Biochemist: Which surface of the target, a 6-aminohexanoate hydrolase from Bacillales, does this 71-residue minibinder cover?

Target: MKTNTMNFLKLENDLKKEHISTCVIYQNREVKYCFYKNSKSESKLFKINSVTKSVLSMLMGIAIDKGFIESVDVSISKFFPTIETKKRNITIDHLLTMTPGYDWQEWGEWGGRPFPMINSKDWIRYVLEKEMVNNPGEKMIYDSGASQVLSAIIQMATNEKLSSFANRMLFEPLGIKEFIWHEDSKGINIGGFGLSLTTDDLLKLGILMLQKGKWNNKQLISSEWIEKSTEAKFHTYHHVGSYAYHWWVLKNEELNDVDPTIYFAMGYGGQFIIVSPKQQLVVVFTSAKYIHTFTPLKIFQKYFSSFLVKE

Starting binder: RKKLSKELLEDIAEYMFESLEFFIEFNKDKKTVEKAIREFKRYLRKFFIENGDDELLEEYAEELKEIYRDN

Structural biologist: Mostly loops rich in aromatic residues. The binder's first helix runs across target F193, Y268, W107 and F294, while its second lies against target W110. All structures and binding effects here are computed, and would need experiments to confirm them.

Biochemist: Binder R1 hydrogen-bonds to target N119, E18 to S50 and Y43 to W110, while F17 rests on Y268. With R1Q, F17V, E18I and Y43W, would binding get stronger?

Structural biologist: No, it is predicted to weaken greatly, and no reliable bound arrangement emerges. Lost hydrogen bonds may contribute, but no single swap can be blamed.

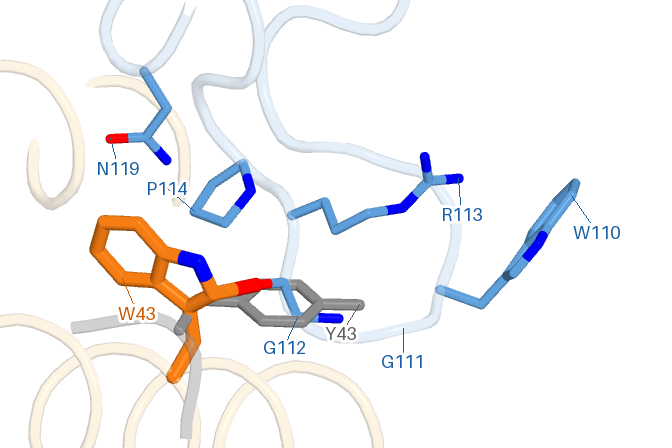
Binder Y43W, old side chain gray and new orange, with target residues including W110 and P114 in blue. The close-ups each come from a single predicted structure, whose polar contacts are dashed; the text goes by what most predictions agree on, which may be fewer bonds.

Biochemist: Binder L4 has no steady partner, A36 and F40 touch target W110, and E63 touches Y290. Do L4Y, A36Y, F40Y and E63Q do anything to binding?

Structural biologist: Yes, they strengthen predicted binding, making this the best design so far. Binder Y4 hydrogen-bonds to target W123 and the I118 backbone, Y36 meets E109, Y40 meets F115, and Q63 adds a hydrogen bond to Y268. Together these probably outweigh a few contacts lost elsewhere.

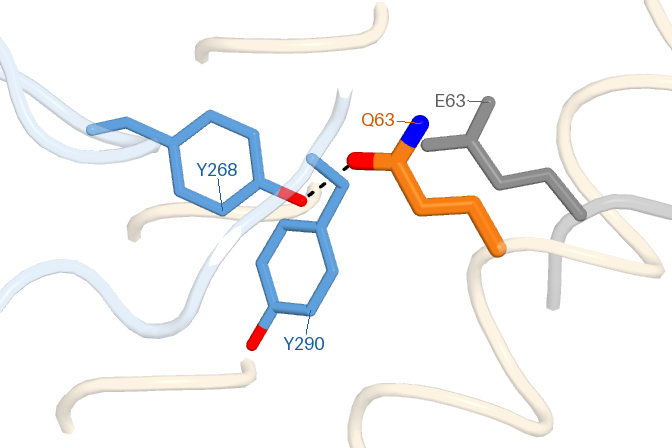
Binder E63Q beside target Y268 and Y290.

Biochemist: Binder E14 hydrogen-bonds to target N49 and touches Y268. After E14D, does binding go down?

Structural biologist: No, predicted binding goes up, and the swap is kept. D14 holds both partners and restores the starting design's salt bridge to target K47. The shorter side chain seems to position its charge better.

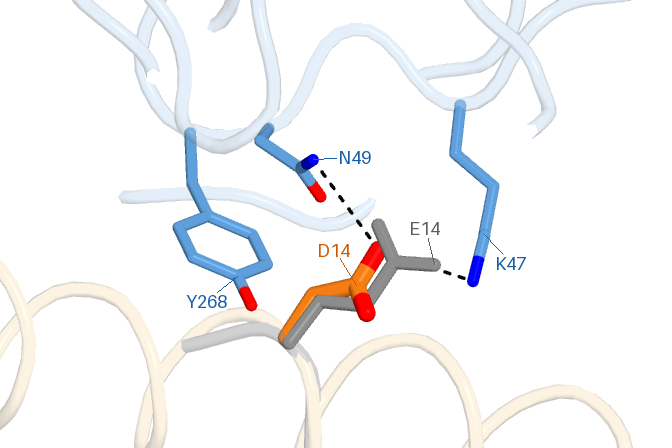
Binder E14D with target K47, N49 and Y268.

Biochemist: Binder F26 nestles among target W107, Y237, H239 and V240. Is F26Q a downgrade from the best design so far?

Structural biologist: Yes, a large predicted downgrade. Of those partners, Q26 retains only Y237. A polar amide probably cannot replace a ring in this largely aromatic patch.

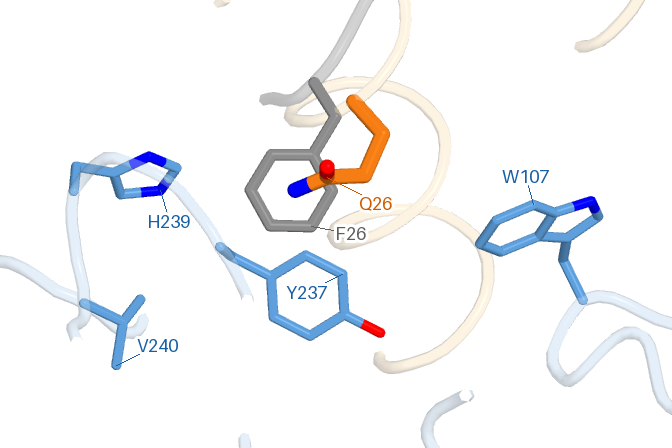
Binder F26Q with target W107, Y237, H239 and V240.

Biochemist: Binder K28 sits in a loop without lasting target contact. How does K28E affect the favourability of binding?

Structural biologist: It goes down in the prediction. E28 has no steady partner either, though some contacts elsewhere disappear, including binder Y40 against target F115. Local contacts don't explain this result.

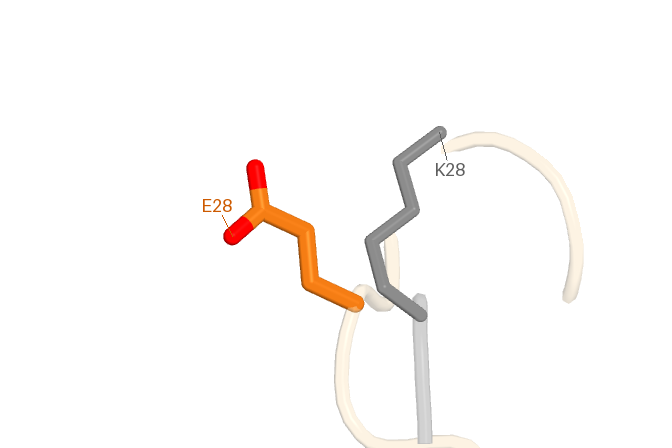
Binder K28E, with no target residue near enough to draw.

Biochemist: Binder E21 hydrogen-bonds to target Y290 and T293, and E25 to H292; E7 only grazes H182, and E39 grazes W110. Would E7V, E21S, E25Q and E39W strengthen binding?

Structural biologist: No, modelled binding weakens sharply, with no dependable placement of the binder. Serine may be too short to maintain E21's hydrogen bonds, but removing four acidic groups at once obscures the cause.

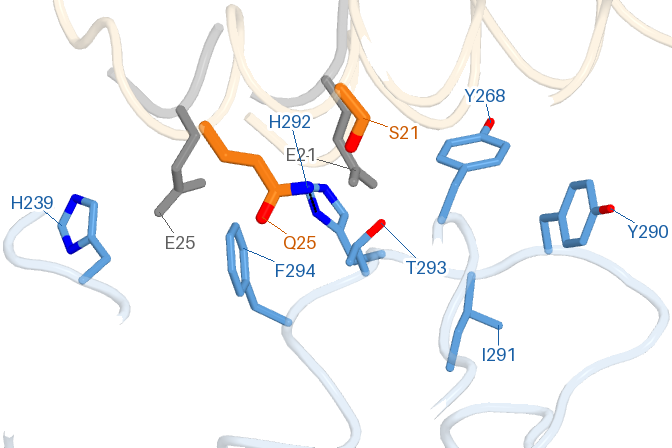
Binder E21S and E25Q near target Y290, H292, T293 and F294.

Biochemist: Binder E21 has those same bonds, E10 brushes target K47, F47 lies against I118 and N119, and Q63 bonds to Y268. Do E10V, E21K, F47L and Q63E change binding?

Structural biologist: Yes, they greatly weaken predicted binding. The binder shifts, its V10, K21 and E63 have no stable contacts, and L47 hardly reaches its partners. Charge reversal at position 21 is a plausible cause, though not an isolated one.

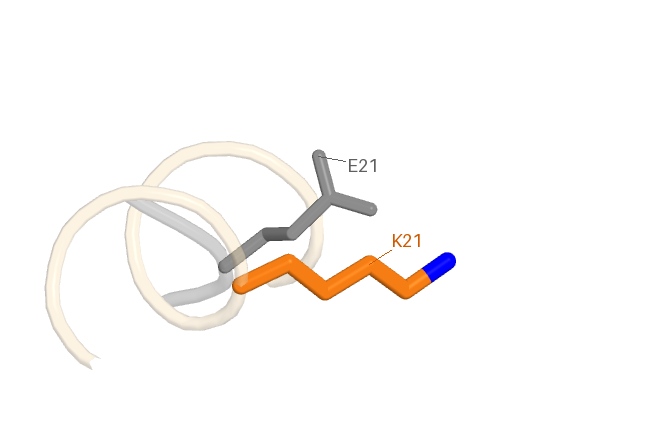
Binder E21K, with the old binder overlaid on the new pose and no target residue near enough to draw.

Biochemist: Binder E25 hydrogen-bonds to target H292 and touches F294. Does binding drop after E25Y?

Structural biologist: No, it is predicted to stay level, so E25 remains. Y25 lies against target H239, H292 and F294, perhaps making up in packing for the lost hydrogen bond.

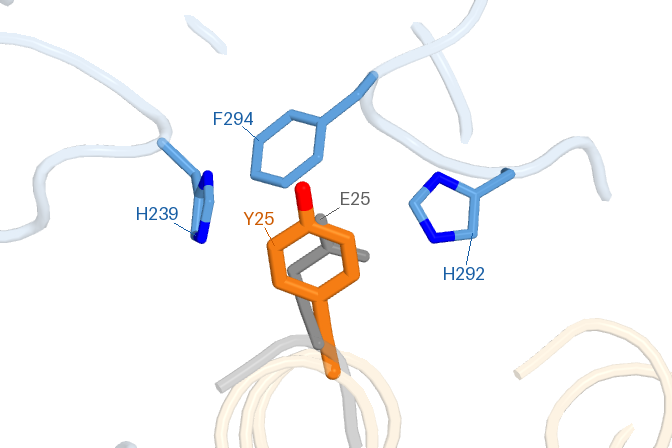
Binder E25Y with target H239, H292 and F294.

Biochemist: Binder F23 rests on target G108. Should the F23I variant count as a downgrade?

Structural biologist: Yes, a severe one computationally. I23 touches target W107 instead, and binder Y4, E18 and E25 each lose a hydrogen bond. A flat ring may fit against glycine's exposed backbone better than a branched side chain does.

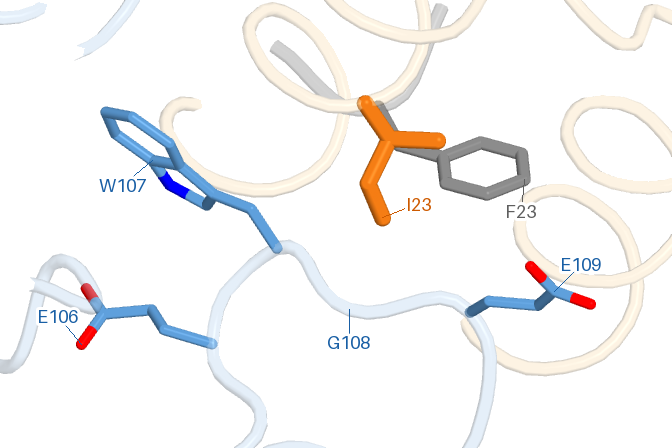
Binder F23I beside target E106, W107, G108 and E109.

Biochemist: Binder L8 touches target H182, Y15 sits among E106, P114, I118, S144 and F193, F17 meets Y268, and E21 bonds to Y290 and T293. How do L8Q, Y15M, F17L and E21L affect favourability?

Structural biologist: Computed favourability falls steeply. Binder Q8 only skims target E183, M15 loses E106, and L17 and L21 touch just Y268. Leucine cannot make E21's side-chain hydrogen bonds, which may explain part of the loss.

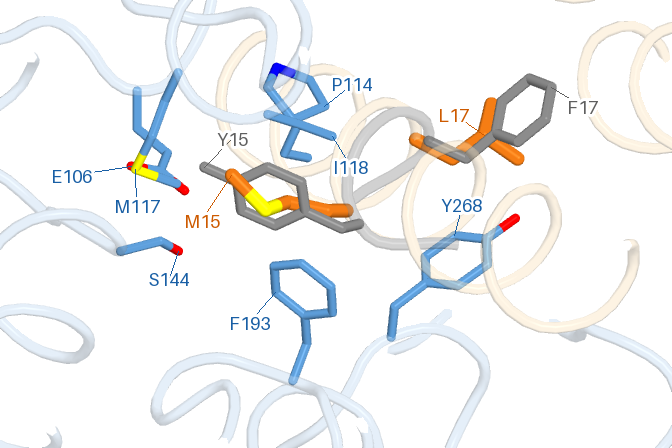
Binder Y15M and F17L with target residues including E106, F193 and Y268.

Biochemist: Binder F17 touches target Y268, and F22 contacts W107, M266, T293 and F294. Would F17L with F22L bind more strongly?

Structural biologist: No, it is expected to bind more weakly. L17 keeps target Y268, but L22 loses M266 and T293. Leucine may underfill that pocket, although F17L could also contribute.

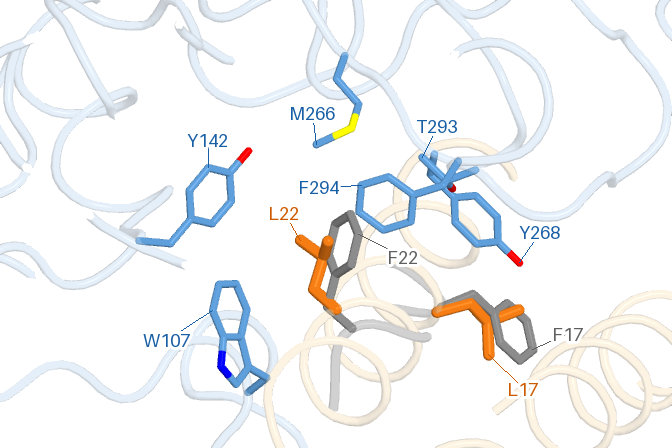
Binder F22L and F17L near target W107, M266, Y268 and F294.

Biochemist: Returning to binder F23, on target G108, does F23Y do anything at all?

Structural biologist: Not really; it is predicted to be neutral, and F23 stays. Y23 keeps target G108 and adds W107. Set beside the isoleucine result, this suggests that the ring matters and a hydroxyl is tolerated.

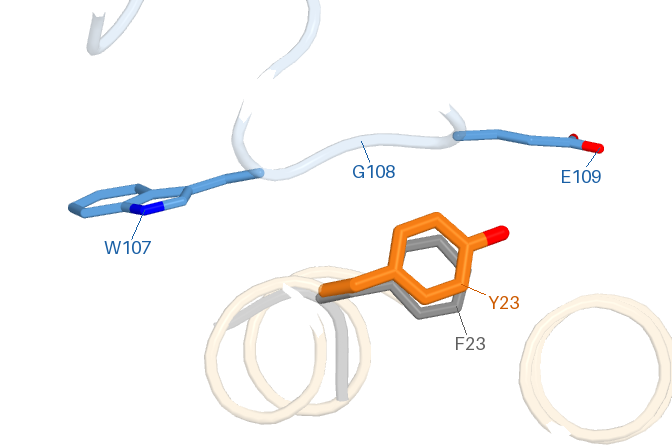
Binder F23Y with target W107, G108 and E109.

Biochemist: Binder M16 touches target F115 and I118, and Y43 now also touches F115. After M16L and Y43D, does binding go down?

Structural biologist: No, modelled binding goes up, and this becomes the best design so far. L16 keeps both partners and adds target P114, as do binder Y15 and S19, while D43 still meets target F115. A snugger fit around the proline may help, but neither swap is tested alone.

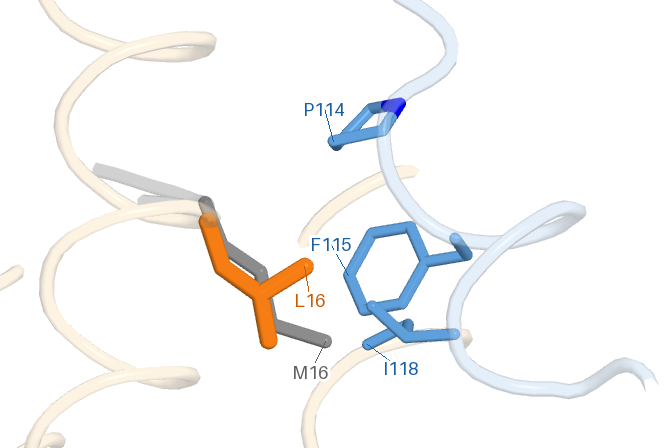
Binder M16L with target P114, F115 and I118.

Biochemist: Binder D11 contacts target K47, F193 and G194, and hydrogen-bonds to H182. Is D11V a downgrade?

Structural biologist: No, the prediction is essentially a lateral move, so D11 stays. V11 still touches target K47, H182 and F193, suggesting that nonpolar contact can stand in for the hydrogen bond.

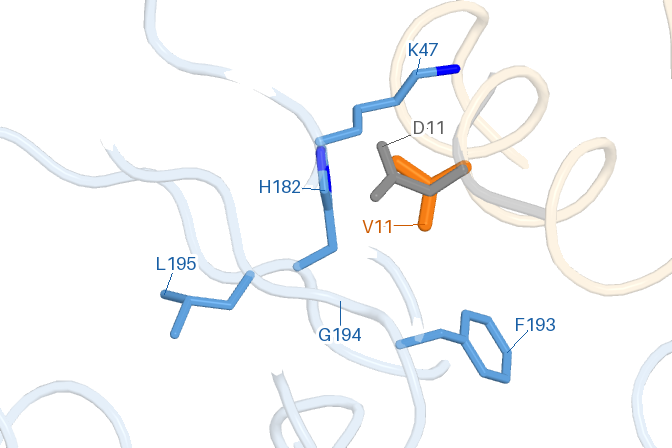
Binder D11V near target K47, H182, F193 and G194.

Biochemist: Binder Y4 hydrogen-bonds to target I118 and W123, S19 to the E106 backbone, and E21 to Y290 and T293; D70 scarcely reaches Y290. How do Y4Q, S19D, E21L and D70E affect favourability?

Structural biologist: It is predicted to drop heavily, leaving no trustworthy bound structure. Binder D19 might repel target E106, and L21 lacks the bonding carboxylate, but their effects cannot be separated from the other swaps.

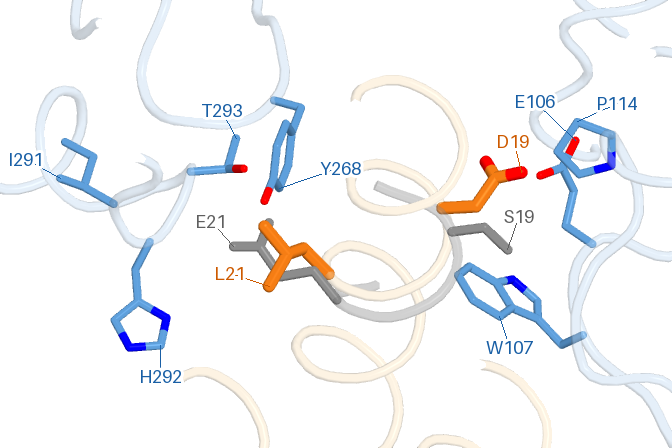
Binder E21L and S19D near target E106, P114, Y268 and T293.

Biochemist: Which design comes out best overall?

Structural biologist: The one carrying L4Y, E14D, M16L, A36Y, F40Y, Y43D and E63Q, predicted to bind far better than the start: RKKYSKELLEDIADYLFESLEFFIEFNKDKKTVEKYIREYKRDLRKFFIENGDDELLEEYAEQLKEIYRDN

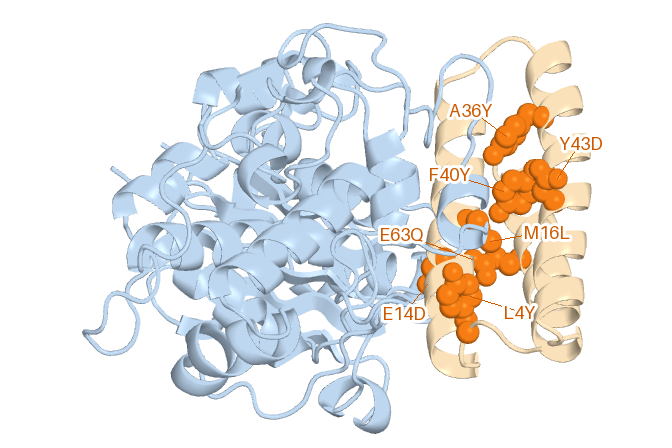
The final complex, target pale blue and binder pale orange, with side chains that differ from the start as orange spheres.

Biochemist: So what does this target want from a binder?

Structural biologist: The predictions favor a first helix combining aromatic packing with well-placed acids. The clearest evidence, from single swaps, supports binder F26 against target W107 and Y237, phenylalanine or tyrosine at 23 over G108, and aspartate at 14 beside K47 and N49.

Grouped swaps suggest keeping binder Y15, F22 and E21; every variant replacing E21 fares far worse, though always with other changes. They also favor, as sets, leucine at 16 with aspartate at 43, and tyrosines at 4, 36 and 40 with glutamine at 63. Binder positions 11 and 25 look more forgiving, accepting valine and tyrosine respectively.

The predictions argue against removing the binder's rings at 22, 23 or 26, giving up the hydrogen bonds at 21, or reversing the charge at 28, even though that residue has no steady contact with the target.